# Fitting a nanobody to ribosomal protein bL21

How does a binder cover a surface where greasy and charged side chains lie side by side? On this face of bL21, a protein of the bacterial large ribosomal subunit, valine, leucine and proline sit among acidic and basic residues. Burying the first kind is generally rewarding, while burying the second is costly unless new partners replace the displaced water.

Target: MEVYAIVDVGGHQLKIAPNSVLRVPRMSNEVGDAVGLDRVLILSNGKSVEVGKPYIEGKRLQAEVVRHGKEKKIVIFKKKRRKNYRRKKGHRQPFTEIRILDFPS

Starting nanobody: QVQLVESGGGLVQPGGSLRLSCAASGSTSGISIMGWYRQAPGEQRESVASMRSDGNAYYADSVKGRFTISRDNAKNTVALQMNSLKPEDTAVYYCHAISKYGKRARVYWGQGTQVTVSS

Backbone model:
């Protein structure tokens, strides 16, 4: 059985593994800081799966802030029902990369 | 309180090797991760490698295949074997640890050890 968790970070539901590195919306924490992930929806320890309602009470996953950055510029084209509607927008999403420290048992 | 002491830095030629070591002392129960960060002059501090108490390791992309982290939980030490060193590896290397107390976590830093890769 796979070891994993599902967490909600900043409104995004993310599947993570014990050694995952994740990009999340930019956080104010400094590189090297510890941050907690309290909104755990699902936790699999390899033998059983715990499911929250909606969050597992008392579960907190610690993570390390490993870097901050901005994603590369993205040109976004959207086509709507009306023809010739275009949207061209440069966008660089600020992010924080975090590494999951350990899984609670 | 946890105190971290690094050793093993120095001057080395490109392609050479160094081994960094770090020992944790004090209230060392609860240390969940030990690892290494580095900072070059004028740059932001960056993660190099880290290891959880269960042995799972993380490496920055820039050092994969060249650096190896190891950890001795009984002695609360972490080491970084650095092979195939390049001039861009020149930095102050800091030992780093995170310990957990219930739902709280505390972060500890060493004073740093200089690594210089130059011909």
């Amino acid at each position: 059985m796979e070891v994993y968790a599902i967490v909600d970070v900043g409104g995004h539901q993310l599947k993570i593994a014990p050694n995952s590195v994740l990009r999340v919306p930019r956080m104010s924490n400094e590189v090297g800081d510890a941050v907690g992930l309290d909104r755990v929806l699902i936790l699999s320890n390899g033998k059983s799966v715990e499911v929250g309602k909606p969050y597992i009470e008392g579960k907190r996953l610690q993570a390390e802030v490993v870097r901050h950055g901005k994603e590369k510029k993205i040109v976004i084209f959207k086509k709507k029902r009306r023809k010739n509607y275009r949207r061209k927008k440069g966008h660089r999403q600020p992010f924080t990369e975090i590494r999951i420290l350990d899984f609670p048992s | 309180q946890v105190q971290l002491v690094e050793s093993g830095g120095g001057l080395v030629q490109p392609g050479g090797s160094l081994r960094l070591s770090c020992a944790a002392s004090g209230s060392t129960s609860g240390i969940s991760i030990m690892g290494w960060y580095r900072q070059a002059p004028g740059e932001q501090r960056e993660s190099v490698a880290s290891m959880r108490s269960d042995g799972n390791a993380y490496y920055a992309d820039s050092v994969k295949g060249r650096f190896t982290i190891s950890r001795d939980n009984a002695k609360n030490t972490v080491a970084l074997q650095m092979n195939s060193l390049k001039p861009e590896d020149t930095a102050v290397y800091y030992c780093h640890a995170i310990s957990k107390y219930g739902k709280r976590a505390r972060v500890y830093w060493g004073q740093g050890t200089q690594v210089t890769v130059s011909s």

All structures and outcomes here were computed, and these predictions of interface quality were never checked by experiment. Numbering is sequential along each chain and follows no antibody scheme.

The starting nanobody used all three CDR loops and part of its framework to cover a site including target Glu64, Arg99 and Leu101. Each mutant was made from the template, the best design up to that point.

## Tyr58Phe

Tyr58Phe, in CDR2, was predicted to destabilize the complex. Either ring lay against target Val21 and Arg99, but the mutant lost contacts elsewhere, including the hydrogen bond from binder Arg52 to the backbone of target Pro18. The hydroxyl may have mattered indirectly, since it had no evident partner on the target.

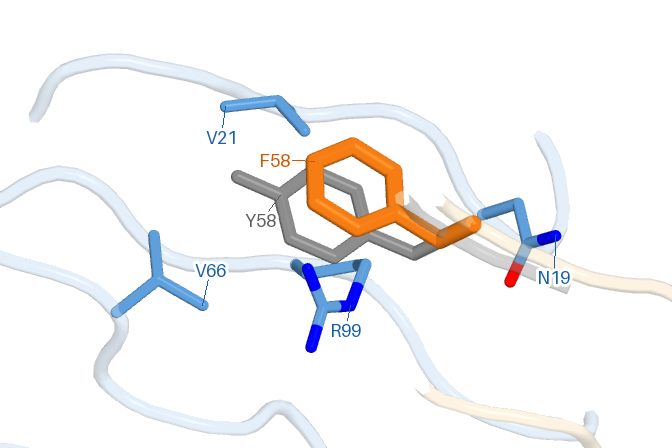
Tyr58Phe, with the old side chain gray, the new one orange, and target Val21, Val66 and Arg99 blue. Only one of the repeated predictions is pictured each time, with dashes for its possible hydrogen bonds; the text counts only contacts that most of the models share.

## Ser50Glu

The CDR2 edit Ser50Glu was computed to be strongly unfavorable. Serine had only grazed target Glu64 and Arg99, and the mutant could not be placed reliably. A longer, acidic side chain probably crowded this spot or repelled that glutamate.

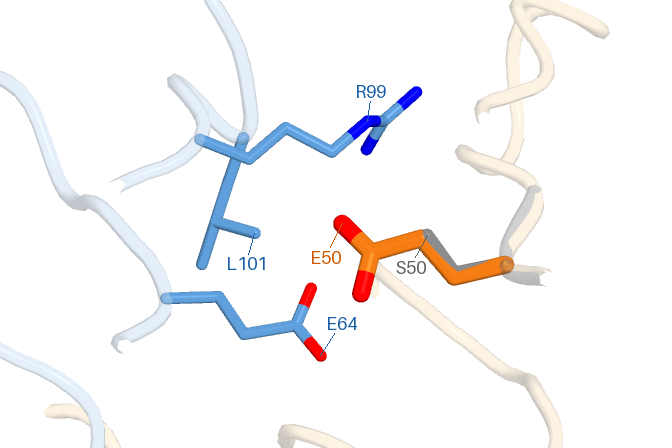
Ser50Glu laid onto the template's pose, with target Glu64, Arg99 and Leu101.

## Arg52Trp

Severe destabilization was predicted for Arg52Trp, also in CDR2. Arginine had rested against target Pro18, Arg99 and Leu101, whereas tryptophan gave no dependable arrangement. Its rigid double ring may not fit where a flexible chain did.

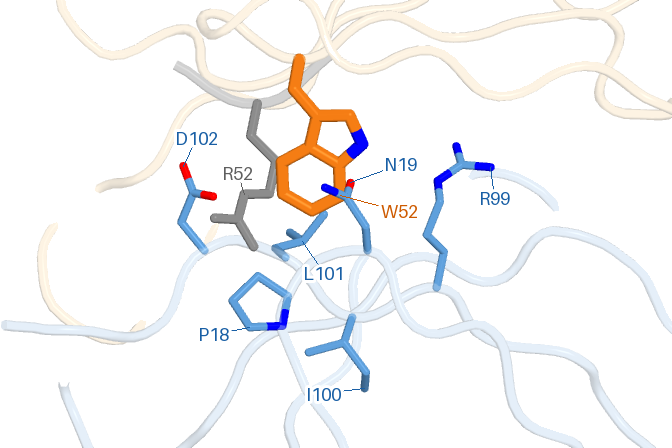
Arg52Trp among target Pro18, Arg99 and Leu101.

## Val107Thr

In CDR3, Val107Thr was computed to be neutral. Valine's packing against target Asp33 and Ala34 faded to a light touch with the similarly shaped threonine, suggesting that this contact contributed little.

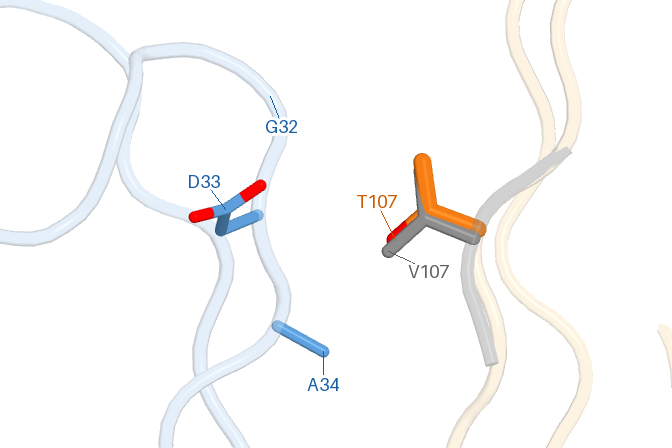
Val107Thr beside target Gly32, Asp33 and Ala34.

## Val107Trp

Val107Trp was predicted to destabilize the complex greatly, leaving no trustworthy model. As valine and threonine both fitted beside target Asp33 and Ala34, bulk was the likely problem.

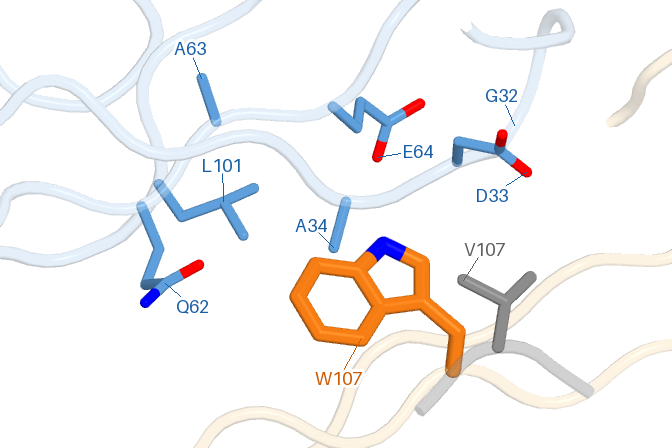
Val107Trp with target Gly32, Asp33, Ala34 and Glu64.

## Ile33Asn

Ile33Asn, in CDR1, was predicted to stabilize the complex, and this mutant became the template. Isoleucine had only leaned on target Leu101. Asparagine kept that contact and added hydrogen bonds to target Glu64 and Arg99, although binder Arg52 lost its packing against the latter. A polar side chain seemed to suit these charged neighbors better than a hydrocarbon.

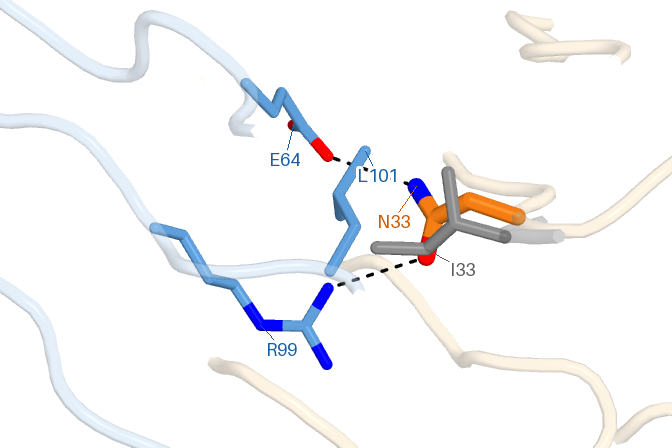
Ile33Asn with target Glu64, Arg99 and Leu101.

## Asn56Leu

The CDR2 edit Asn56Leu was computed to be favorable and was carried forward. Leucine gave up asparagine's side-chain hydrogen bonds to target Asn19 and Arg99, while keeping the packing against the first and a backbone bond to the second. New hydrogen bonds joined binder Ser50 to target Glu64, and the backbone of binder Ala57 to target Asn19. The gain may have come from the loop settling differently.

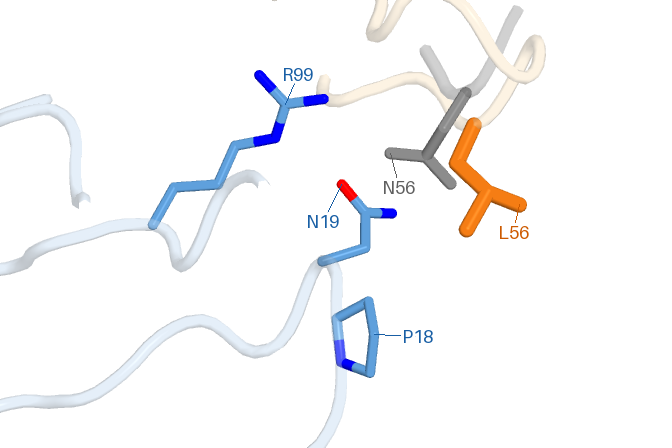
Asn56Leu beside target Pro18, Asn19 and Arg99.

## Arg52Leu

Arg52Leu was predicted to stabilize the complex and joined the template. Arginine's hydrogen bond to the backbone of target Leu101 disappeared, but leucine nestled against target Pro18 as well as Arg99 and Leu101. Binder Leu56 also reached that proline, and binder Lys100 gained contacts with target Gln62 and Asp102. Leucine plausibly matched this nonpolar patch while removing a positive charge from beside the target's arginine.

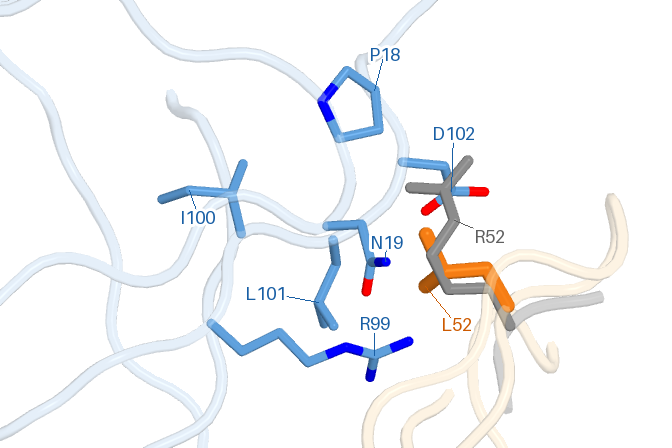
Arg52Leu among target Pro18, Arg99, Leu101 and Asp102.

## Lys103Arg

Predicted stability hardly moved with Lys103Arg, in CDR3, so lysine stayed. Both residues contacted target Gly58 and Gln62. Arginine added a salt bridge to target Asp38 but also approached target Arg60, and attraction and repulsion may have canceled.

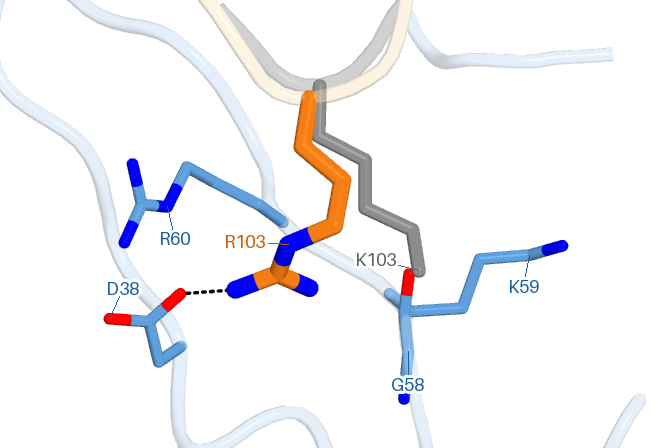
Lys103Arg with target Asp38, Gly58 and Arg60.

## Leu56Tyr

Leu56Tyr was computed to be highly unfavorable. Leucine had fitted against target Pro18 and Asn19, but the mutant found no convincing position, perhaps because the aromatic ring needed too much room.

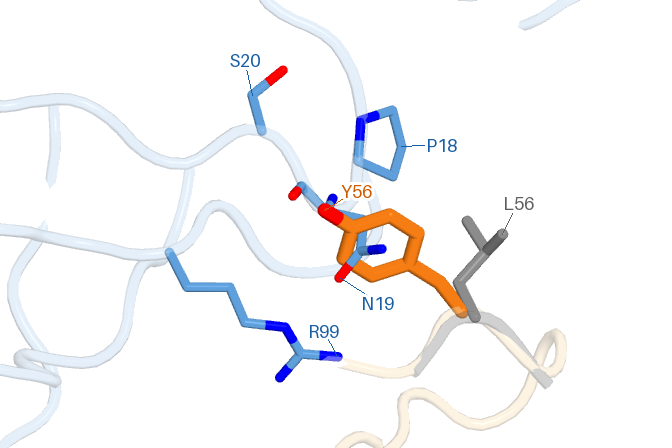
Leu56Tyr laid onto the template's pose, with target Pro18, Asn19 and Arg99.

## Ser53Leu

A large destabilization was predicted for Ser53Leu, in CDR2, and the binding geometry became uncertain. Serine had merely brushed target Asp102, so lost contacts do not explain this. A greasy group may be unwelcome near that carboxylate.

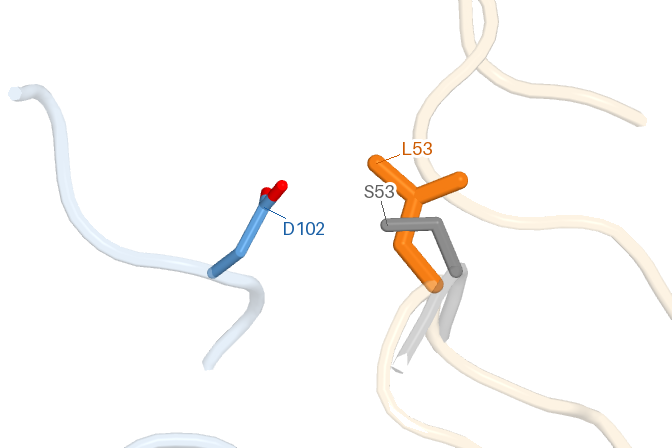
Ser53Leu laid onto the template's pose, near target Asp102.

## Ser50Thr

Ser50Thr left computed stability essentially unchanged and was not kept. Threonine preserved the hydrogen bonds that serine now made to target Glu64 and Arg99. It added packing and a backbone bond, while binder Lys103 lost its hydrogen bond to target Gly58. A small hydroxyl-bearing residue apparently sufficed.

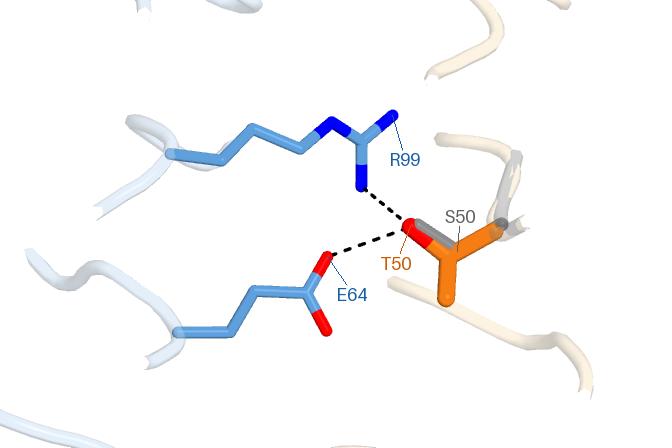
Ser50Thr with target Glu64 and Arg99.

## Lys100Asp

The CDR3 edit Lys100Asp was predicted to destabilize the complex sharply. Lysine had touched target Gln62 and held target Asp102 through a salt bridge and a hydrogen bond to its backbone. No reliable complex emerged with aspartate, which presumably turned attraction into repulsion.

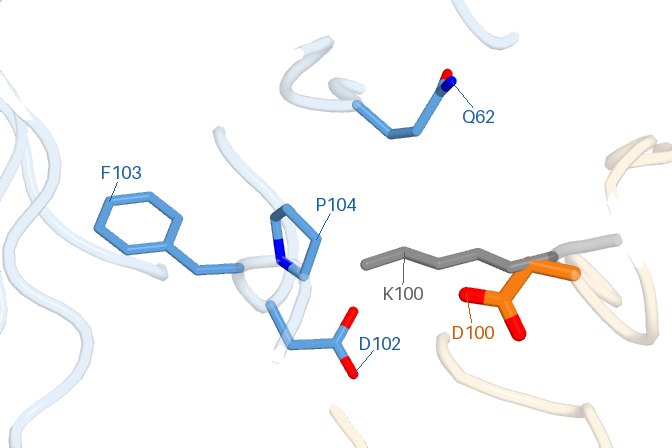
Lys100Asp laid onto the template's pose, with target Gln62 and Asp102.

## Ser53Asp

Ser53Asp was computed to be very unfavorable, with no well-defined binding mode. Replacing neutral serine probably set one carboxylate against another, that of target Asp102.

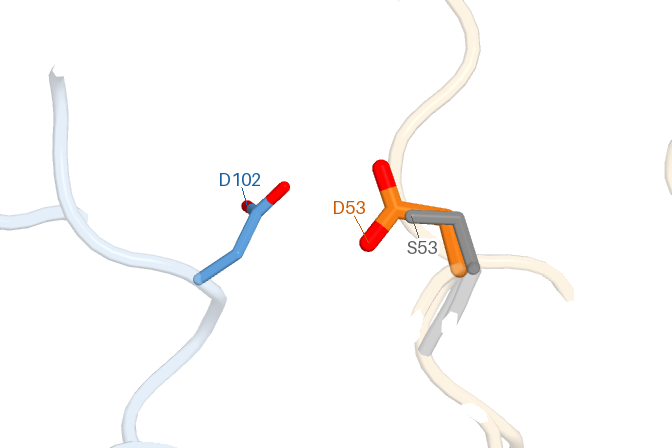
Ser53Asp laid onto the template's pose, beside target Asp102.

## Ile98Val

Ile98Val, in CDR3, was predicted neither to stabilize nor to destabilize the complex, and isoleucine remained. The shorter valine still met target Leu101 but no longer Ala34 or Glu64. Binder Lys100 also let go of target Asp102, which gained a hydrogen bond from binder Ser53. The contacts do not fully explain why these losses cost so little.

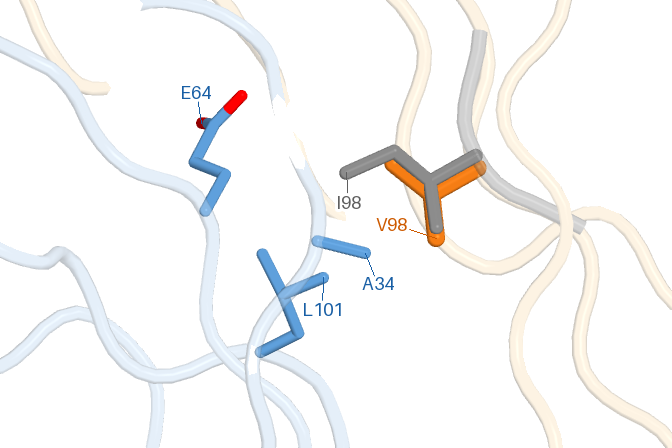
Ile98Val with target Ala34, Glu64 and Leu101.

## Asn33Glu

The computed effect of Asn33Glu was negligible, so the template stood. Glutamate lost asparagine's hydrogen bonds to target Glu64 and Arg99, and lay against target Leu101 and, despite their like charges, Glu64. New hydrogen bonds from binder Ser50 and Ser53 may have compensated. Asparagine's particular bonds thus appeared dispensable.

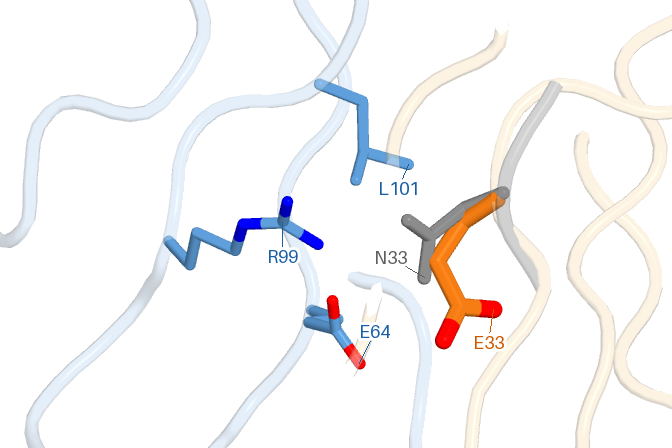
Asn33Glu among target Glu64, Arg99 and Leu101.

## Lys100Glu

Lys100Glu was computed to be strongly unfavorable and yielded no credible placement. Glutamate's extra length did not rescue the charge reversal, which pointed again to repulsion from target Asp102, lysine's former partner.

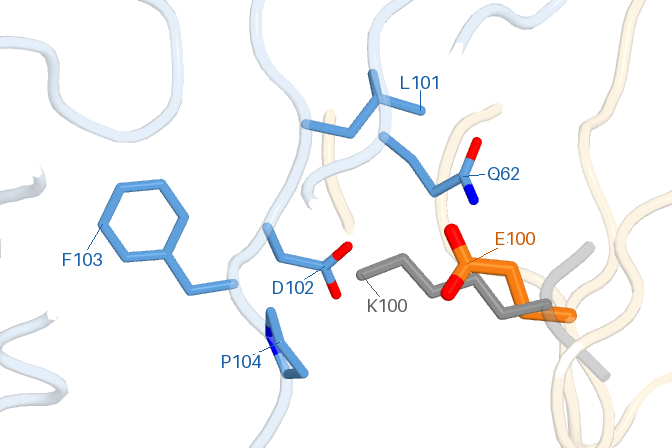
Lys100Glu laid onto the template's pose, with target Gln62, Leu101 and Asp102.

## Ser53Arg

Ser53Arg made no appreciable difference to predicted stability and was set aside. Serine's faint contact with target Asp102 gave way to no lasting contact at all, though binder Ser32 gained a hydrogen bond to that aspartate. Tolerance of so long a side chain suggested that leucine and aspartate had suffered from their chemistry or shape more than their size.

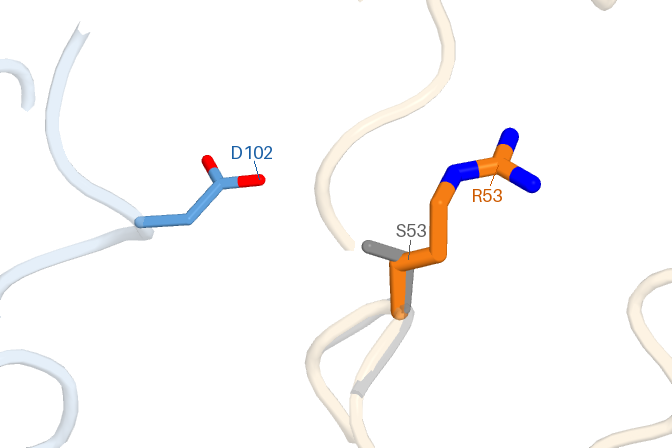
Ser53Arg near target Asp102.

## Leu56Ser

Leu56Ser was computed to be neutral, and leucine was retained. Serine lost contact with target Pro18 but kept the packing against target Asn19 and the backbone bond to target Arg99, while binder Leu52 also reached that asparagine. Leucine's earlier advantage therefore probably did not rest on hydrophobicity alone.

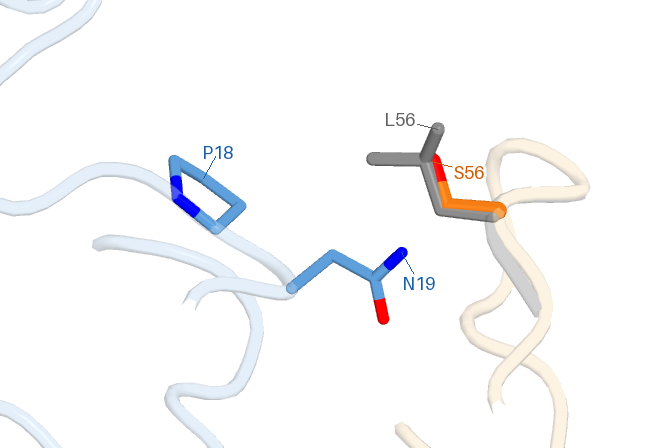
Leu56Ser beside target Pro18 and Asn19.

## Ile33Asn/Arg52Leu/Asn56Leu

The best design carried Ile33Asn/Arg52Leu/Asn56Leu. Together these edits were predicted to stabilize the complex greatly relative to the start, and the interface was modelled with confidence.

Final nanobody: QVQLVESGGGLVQPGGSLRLSCAASGSTSGISNMGWYRQAPGEQRESVASMLSDGLAYYADSVKGRFTISRDNAKNTVALQMNSLKPEDTAVYYCHAISKYGKRARVYWGQGTQVTVSS

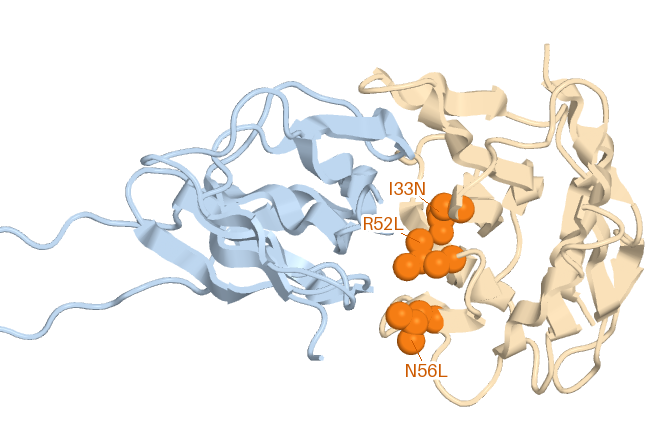
The final complex, with the target pale blue, the binder pale orange and the changed side chains as orange spheres.

## What this target wants

Facing target Glu64 and Arg99, the predictions favored polar binder residues: asparagine or glutamate at 33, and serine or threonine at 50. Against target Pro18 and Leu101, they favored leucine at binder position 52. At binder position 56, leucine and serine served about equally, both preserving the backbone bond to target Arg99. Tyrosine was preferred to phenylalanine at binder position 58, and lysine at 100 complemented target Asp102.

Elsewhere in the binder's CDR3, the models accepted isoleucine or valine at 98, lysine or arginine at 103, and valine or threonine at 107. Binder Tyr37, Ser47, His96 and Trp109 also supported the modelled interface, but were never varied.

The predictions argued most strongly against large aromatic residues at binder positions 52, 56 and 107, against acids at 50, 53 and 100, and against leucine at 53. Overall, they favored modestly sized side chains, hydrogen-bonding partners for the target's covered charges, and no added negative charge near target Asp102.